# Reading an antibody interface on an XRE family regulator

The surface this antibody covers lies in the C-terminal half of an XRE family transcriptional regulator from Bacillaceae. It spans several helices, a connecting loop and the chain's tail, mixing aromatic and charged side chains with exposed backbone.

Target sequence: MENTLDLKKDMHNIYIKAKKECNYNASRYLQMISTNESPVTIARKLTISNTPTEGFTKLWEMGRLDLTVEALIYENEEYHKFFTEEELYFIKNKLSKYSYL

Starting antibody Fv: VH: EVQLVESGGGLVQPGGSLRLSCAASGYTYSNYAINWVRQAPGKGLEWMGWIERWDGGPIYADSVKGRFTFSLDTSKSTAYLQMNSLRAEDTAVYYCARRERGYYFAYWGQGTLVTVSS VL: DIQMTQSPSSLSASVGDRVTITCKASQNIFFQLAWYQQKPGKAPKALIYSASSLASGVPYRFSGSGSGTDFTLTISSLQPEDFATYYCQQNAIKPITFGQGTKVEIK

All structures and changes in binding here come from computation, not experiment. Residues are numbered sequentially along each chain, without an antibody numbering scheme. Each variant is built on the best design so far and compared with it.

## Variant 1

Problem: What happens with heavy-chain E52D + light-chain K94Q?

Solution: The variant ranks worse. In the starting design, heavy-chain Glu52 in CDR-H2 forms a salt bridge with target Lys92, and light-chain Lys94 in CDR-L3 hydrogen-bonds to target Ser96, Ser99 and Leu101. Aspartate shortens the reach and glutamine removes a charge. Either could matter, but the new complex is too uncertain to interpret.

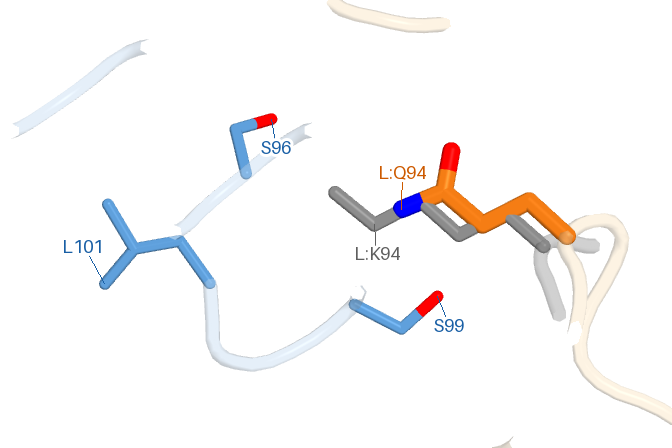
Light-chain K94Q near target Ser96, Ser99 and Leu101, with the old side chain gray, the new one orange and target residues blue. Only one of the repeated predictions is pictured each time, with dashes for its possible hydrogen bonds; the text follows the consensus of the predictions, so the two can differ.

## Variant 2

Problem: How does heavy-chain N31T + light-chain Q32N fare?

Solution: Tighter binding is predicted, and both substitutions are kept. Heavy-chain Thr31 in CDR-H1 rests against target Tyr74, as asparagine did. Light-chain Asn32 in CDR-L1 retains the hydrogen bond to the target's Trp60 backbone but gives up packing on Trp60 and Gly63. Light-chain Asn91 gains hydrogen bonds to target Ser99, while some bonds elsewhere vanish. The benefit may come from the interface resettling.

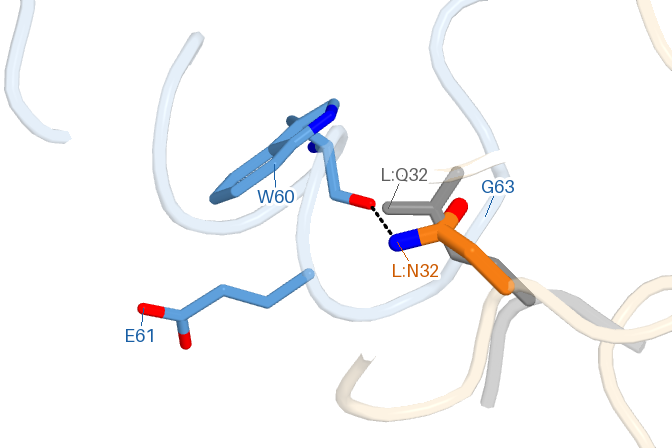
Light-chain Q32N with target Trp60, Glu61 and Gly63.

## Variant 3

Problem: What does heavy-chain Y104P + light-chain N91Y do?

Solution: It ranks better and becomes the best design so far. Light-chain Asn91 bonded to target Ser99; tyrosine instead lies against target Gly63 and hydrogen-bonds to its backbone. Glycine leaves room for a ring to approach, which plausibly helps. Heavy-chain position 104 in CDR-H3 has no lasting target contact before or after, though proline could contribute by shaping the loop.

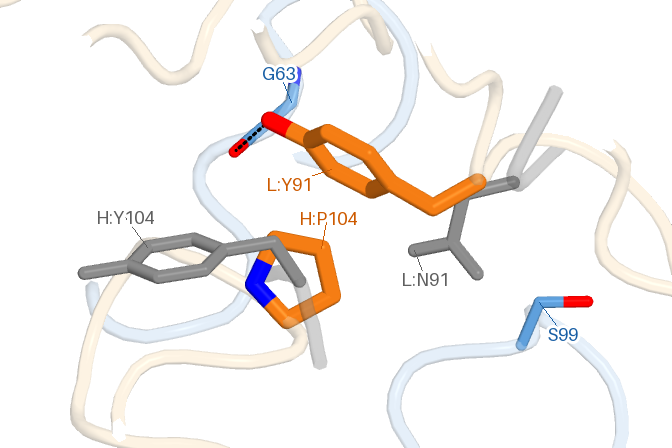
Light-chain N91Y and heavy-chain Y104P with target Gly63 and Ser99.

## Variant 4

Problem: What follows from heavy-chain S30T + light-chain Y91H?

Solution: The variant is predicted to bind more weakly. Light-chain His91 only grazes target Gly63, losing tyrosine's packing and hydrogen bond, perhaps because it is shorter. Heavy-chain position 30 in CDR-H1 stays at the fringe of target Glu77, so the histidine is the likelier cause.

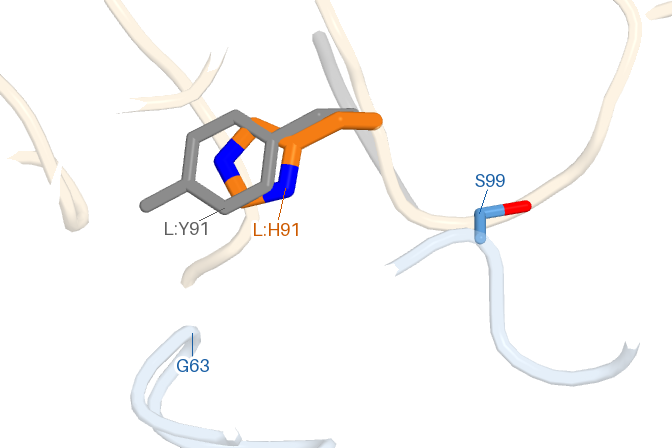
Light-chain Y91H with target Gly63 and Ser99.

## Variant 5

Problem: How does heavy-chain R99K + G102I, in CDR-H3, compare?

Solution: This pair ranks worse. Heavy-chain Arg99 bonded to the target backbone at Ser99 and Tyr100 and packed on Tyr100. Lysine, lacking arginine's broad, flat tip, keeps only the Tyr100 bond. Heavy-chain Ile102 adds packing on target Asp66, but light-chain Tyr91 loses its bond to target Gly63, possibly because the added bulk shifts the loops.

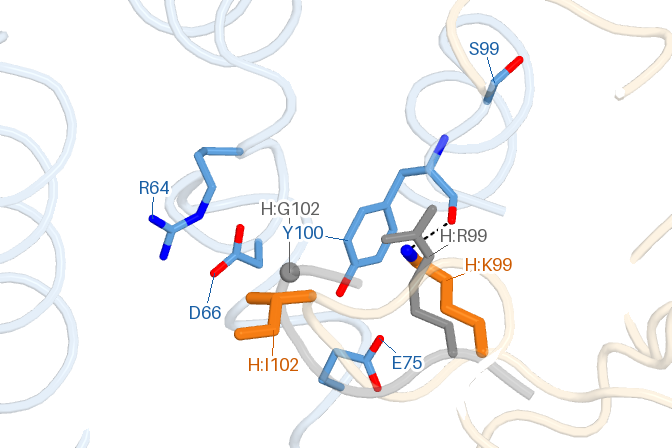
Heavy-chain R99K and G102I with target Asp66, Ser99 and Tyr100.

## Variant 6

Problem: What is the effect of light-chain S50L + Y91W?

Solution: Predicted binding is far weaker. Light-chain Ser50 in CDR-L2 hydrogen-bonded to the target's Met62 backbone and lay against Arg64, near light-chain Tyr91 on target Gly63. Both replacements add bulk and remove a hydroxyl. Crowding is a reasonable guess, but no reliable pose emerges to confirm it.

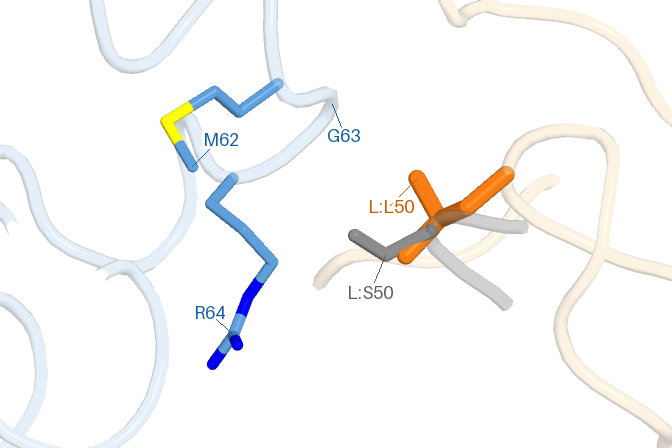
Light-chain S50L with target Met62, Gly63 and Arg64.

## Variant 7

Problem: Where does heavy-chain E52S + R101Y rank?

Solution: It ranks worse than the best design so far. Heavy-chain Ser52 trades the salt bridge with target Lys92 for a hydrogen bond to target Tyr74. In CDR-H3, the backbone of heavy-chain Arg101 bonded to target Tyr100; tyrosine loses that bond and merely brushes the surface. Removing a positive charge near target Asp66 and Glu75 may also cost something.

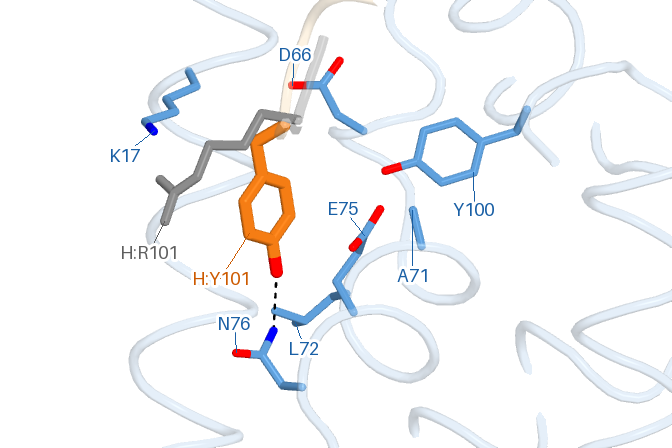
Heavy-chain R101Y with target Asp66, Glu75, Asn76 and Tyr100.

## Variant 8

Problem: What comes of heavy-chain Y103A + light-chain F30G?

Solution: The ranking is much worse. Light-chain Phe30 in CDR-L1 packed against target Trp60 and Glu61, whereas glycine hardly reaches Glu61. Losing that aromatic surface is the likeliest explanation. Heavy-chain position 103 has no persistent target contact in either design, although its ring may have supported CDR-H3.

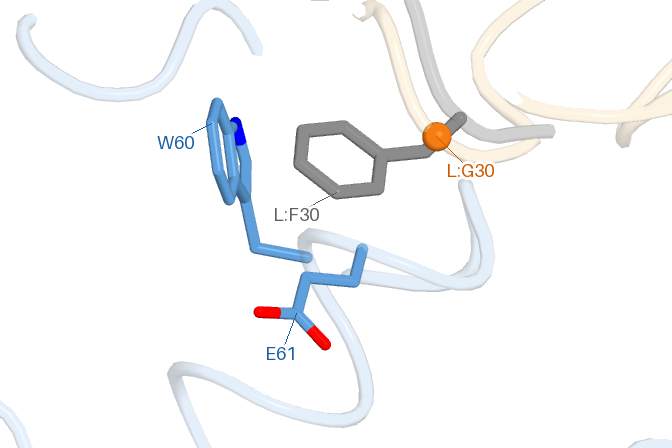
Light-chain F30G with target Trp60 and Glu61.

## Variant 9

Problem: How does heavy-chain R101N + light-chain N32D perform?

Solution: The variant is expected to bind far more weakly. Light-chain Asn32 hydrogen-bonded to the target's Trp60 backbone. Aspartate cannot donate such a bond and brings negative charge near target Glu61. Heavy-chain position 101, whose backbone bonded to target Tyr100, again loses its positive charge. With no dependable pose, these explanations remain tentative.

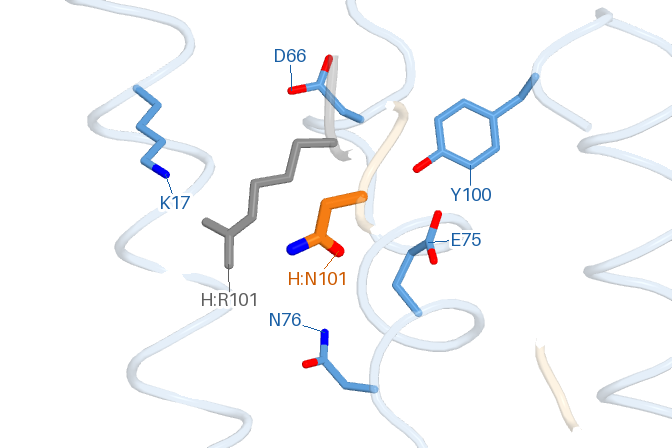
Heavy-chain R101N with target Asp66, Glu75, Asn76 and Tyr100.

## Variant 10

Problem: What happens with heavy-chain T31P + light-chain F30N?

Solution: This variant ranks far worse. Heavy-chain Thr31 made a backbone hydrogen bond to target Tyr74 and packed on Glu75. Proline, which restricts the backbone and has no amide hydrogen, holds neither contact. Light-chain Asn30 still meets target Glu61 but leaves Trp60. Both changes could contribute.

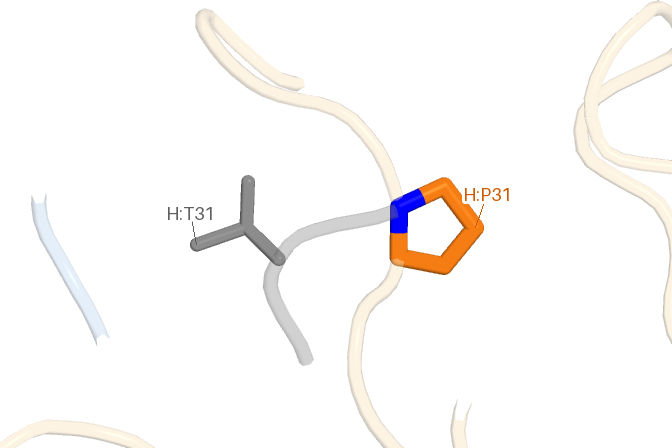
Heavy-chain T31P, with the earlier binder overlaid on the new pose and no target residue near enough to draw.

## Variant 11

Problem: What does heavy-chain S30D + light-chain F30L do?

Solution: Much weaker binding is predicted. Heavy-chain Asp30 puts a negative charge beside target Glu77, where serine made only slight contact, and neighboring heavy-chain Thr31 loses its bond to target Tyr74. Light-chain Leu30 still packs on target Trp60 and Glu61, but light-chain Ala92 loses its backbone bond to Trp60. Repulsion and a poorer fit are both plausible.

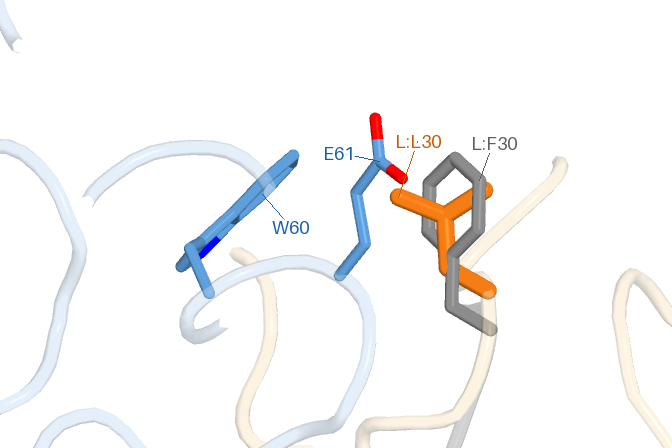
Light-chain F30L with target Trp60 and Glu61.

## Variant 12

Problem: How does heavy-chain Y32F + light-chain F30K compare?

Solution: The pair ranks worse. Without its hydroxyl, heavy-chain position 32 in CDR-H1 no longer packs on target Glu75. Light-chain Lys30 lies against target Glu61 but forms no salt bridge and gives up Trp60. An opposite charge near Glu61 does not appear to make up for these losses.

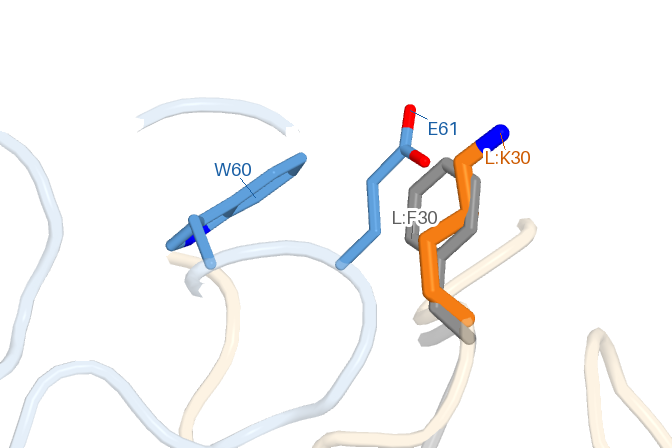
Light-chain F30K with target Trp60 and Glu61.

## Variant 13

Problem: What follows from heavy-chain A33I + W54D?

Solution: Predicted binding is about the same, and neither substitution is kept. Heavy-chain Trp54 in CDR-H2 covered target Tyr74, Leu88, Tyr89 and Lys92; aspartate only skims Lys92. Heavy-chain Ile33 in CDR-H1 gains hydrophobic packing on target Leu101. That gain may offset the loss, or the tryptophan may matter less than its footprint suggests.

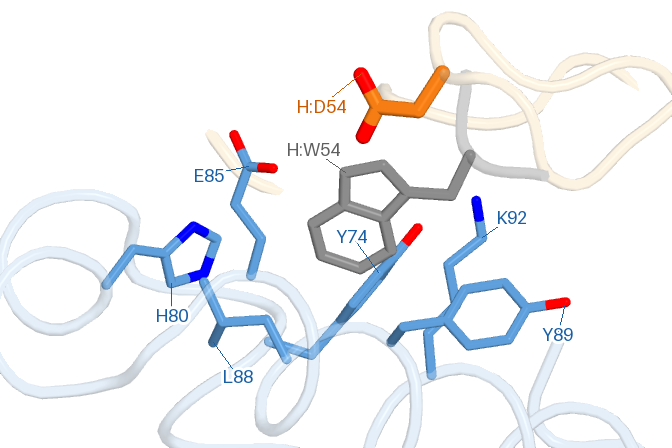
Heavy-chain W54D with target Tyr74, Leu88, Tyr89 and Lys92.

## Variant 14

Problem: Where does heavy-chain G56S + light-chain I93L rank?

Solution: It ranks roughly level, so the best design so far stands. Heavy-chain Gly56 in CDR-H2 only grazed target Tyr89 and Lys92, and serine makes no lasting contact. Light-chain position 93 in CDR-L3 stays loosely beside target Ser99. Both positions are peripheral, which probably explains the tolerance.

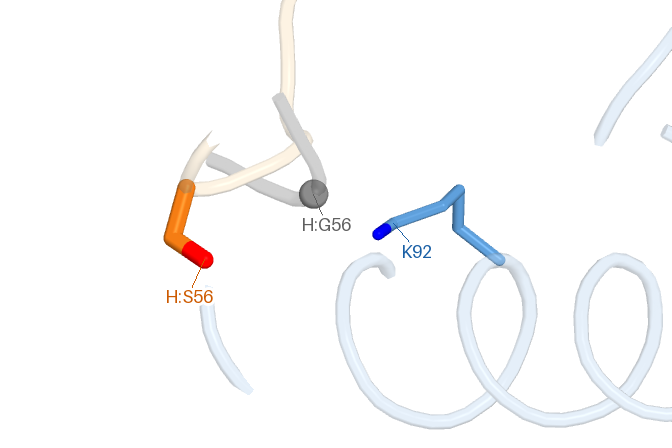
Heavy-chain G56S with target Lys92.

## Variant 15

Problem: What is the effect of heavy-chain W50V + D55M, in CDR-H2?

Solution: The variant is predicted to bind more tightly, and both substitutions carry forward. Heavy-chain Val50 gives up tryptophan's packing on target Ser96 and Leu101. Heavy-chain Met55 lightly touches those residues, whereas aspartate brushed target Tyr89. Heavy-chain Glu52 swaps its salt bridge with target Lys92 for a hydrogen bond to Tyr74. The contacts do not clearly explain the gain; less crowding or removal of a charge might.

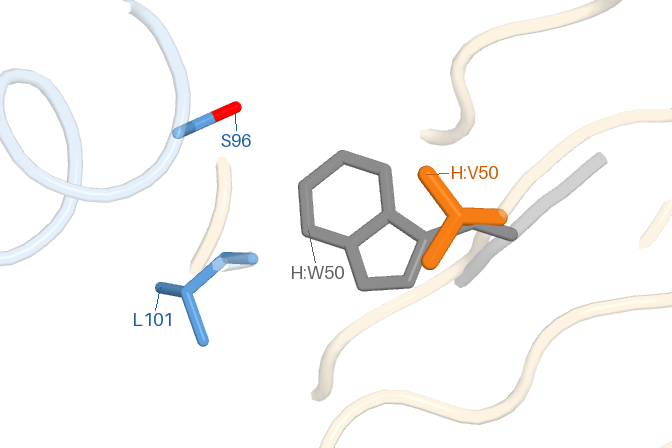
Heavy-chain W50V with target Ser96 and Leu101.

## Variant 16

Problem: How does heavy-chain T31N + light-chain I93P fare?

Solution: It ranks worse. Heavy-chain Asn31 replaces threonine's backbone bond to target Tyr74 with side-chain bonds to Tyr74 and Glu75. Light-chain Pro93 stays peripheral, but adjacent light-chain Ala92 loses its backbone bond to target Trp60. Proline may distort CDR-L3, or the asparagine's bonds may be a poor exchange.

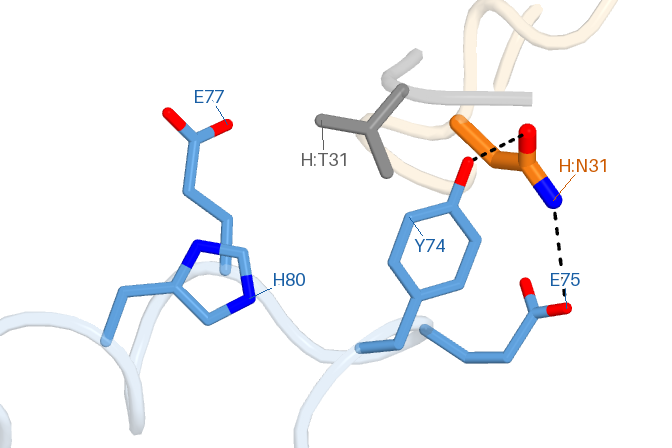
Heavy-chain T31N with target Tyr74, Glu75 and Glu77.

## Variant 17

Problem: What comes of heavy-chain T31Y + R53K?

Solution: Little change in binding is predicted, and the pair is not kept. Heavy-chain Tyr31 preserves the backbone bond to target Tyr74 while its ring packs on Glu77 and His80. In CDR-H2, heavy-chain Lys53 loses arginine's salt bridge with target Glu77, but heavy-chain Glu52 regains its bridge with target Lys92. Gains and losses may cancel.

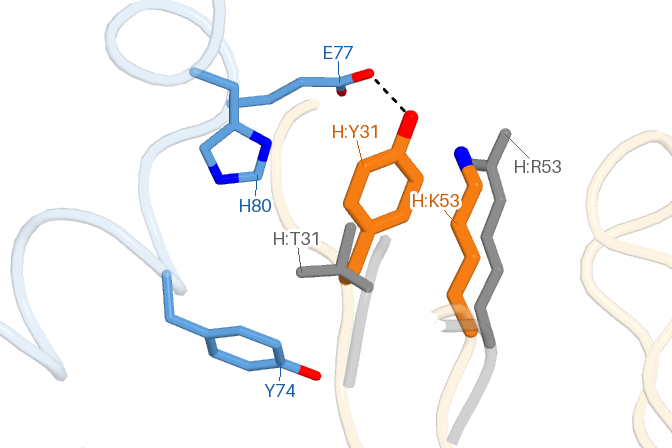
Heavy-chain T31Y and R53K with target Tyr74, Glu77 and His80.

## Variant 18

Problem: How does light-chain F30L + Y91D perform?

Solution: The variant ranks far worse. Light-chain Asp91 loses tyrosine's packing and hydrogen bond at target Gly63, and light-chain Tyr49 leaves target Arg64. Light-chain Leu30 again packs on target Trp60 and Glu61, and again light-chain Ala92 loses its bond to Trp60. Both rings may help seat the light chain.

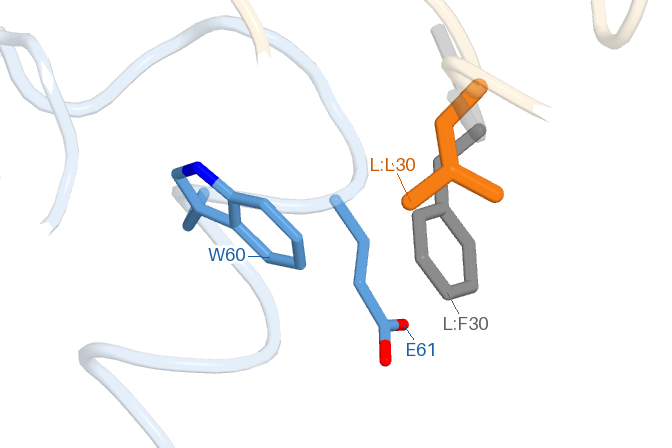
Light-chain F30L with target Trp60 and Glu61.

## The resulting design

Variant 15 is the best overall. It carries heavy-chain N31T + W50V + D55M + Y104P and light-chain Q32N + N91Y, ranks far better than the start, and has a confidently predicted interface.

Final sequence: VH: EVQLVESGGGLVQPGGSLRLSCAASGYTYSTYAINWVRQAPGKGLEWMGVIERWMGGPIYADSVKGRFTFSLDTSKSTAYLQMNSLRAEDTAVYYCARRERGYPFAYWGQGTLVTVSS VL: DIQMTQSPSSLSASVGDRVTITCKASQNIFFNLAWYQQKPGKAPKALIYSASSLASGVPYRFSGSGSGTDFTLTISSLQPEDFATYYCQQYAIKPITFGQGTKVEIK

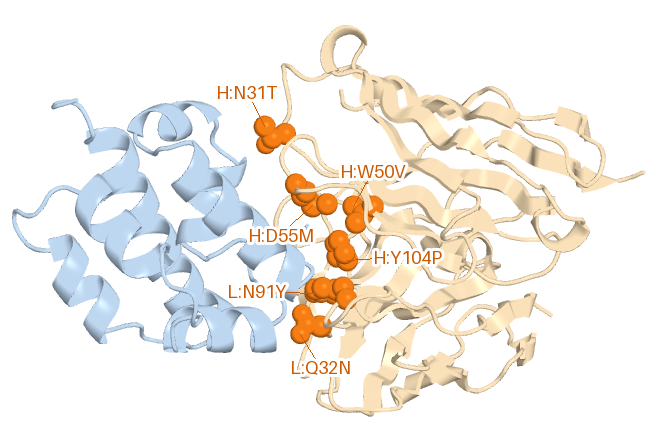
The whole final complex, with the target pale blue, the binder pale orange and side chains that differ from the start as orange spheres.

## What this target wants

Because substitutions came in pairs, preferences at single positions are inferences.

Along target Trp60 to Arg64, the predictions favor aromatic packing combined with hydrogen bonds to exposed backbone. Light-chain Phe30 covers target Trp60 and Glu61, and light-chain Tyr91 fits against Gly63; every variant replacing either ranks worse. Light-chain Phe31, Asn32 and Ser50 supply further bonds to this backbone, the last two through small, neutral side chains.

At the target's tail, the predictions favor long, positive donors: heavy-chain Arg99 at target Tyr100, and light-chain Lys94 at Ser96 and Leu101. Heavy-chain Arg101 also seems worth keeping.

Around target Tyr74 to Glu77, they favor heavy-chain Thr31, or possibly tyrosine, with its backbone bond intact, alongside heavy-chain Tyr32 and Glu52. Heavy-chain Trp54 and Arg53 make visible contacts but appear negotiable, and heavy-chain position 50 needs no large ring.

The predictions argue against acidic side chains near target Glu61, Gly63 or Glu77, extra bulk at light-chain positions 50 and 91, and proline at heavy-chain 31 or light-chain 93.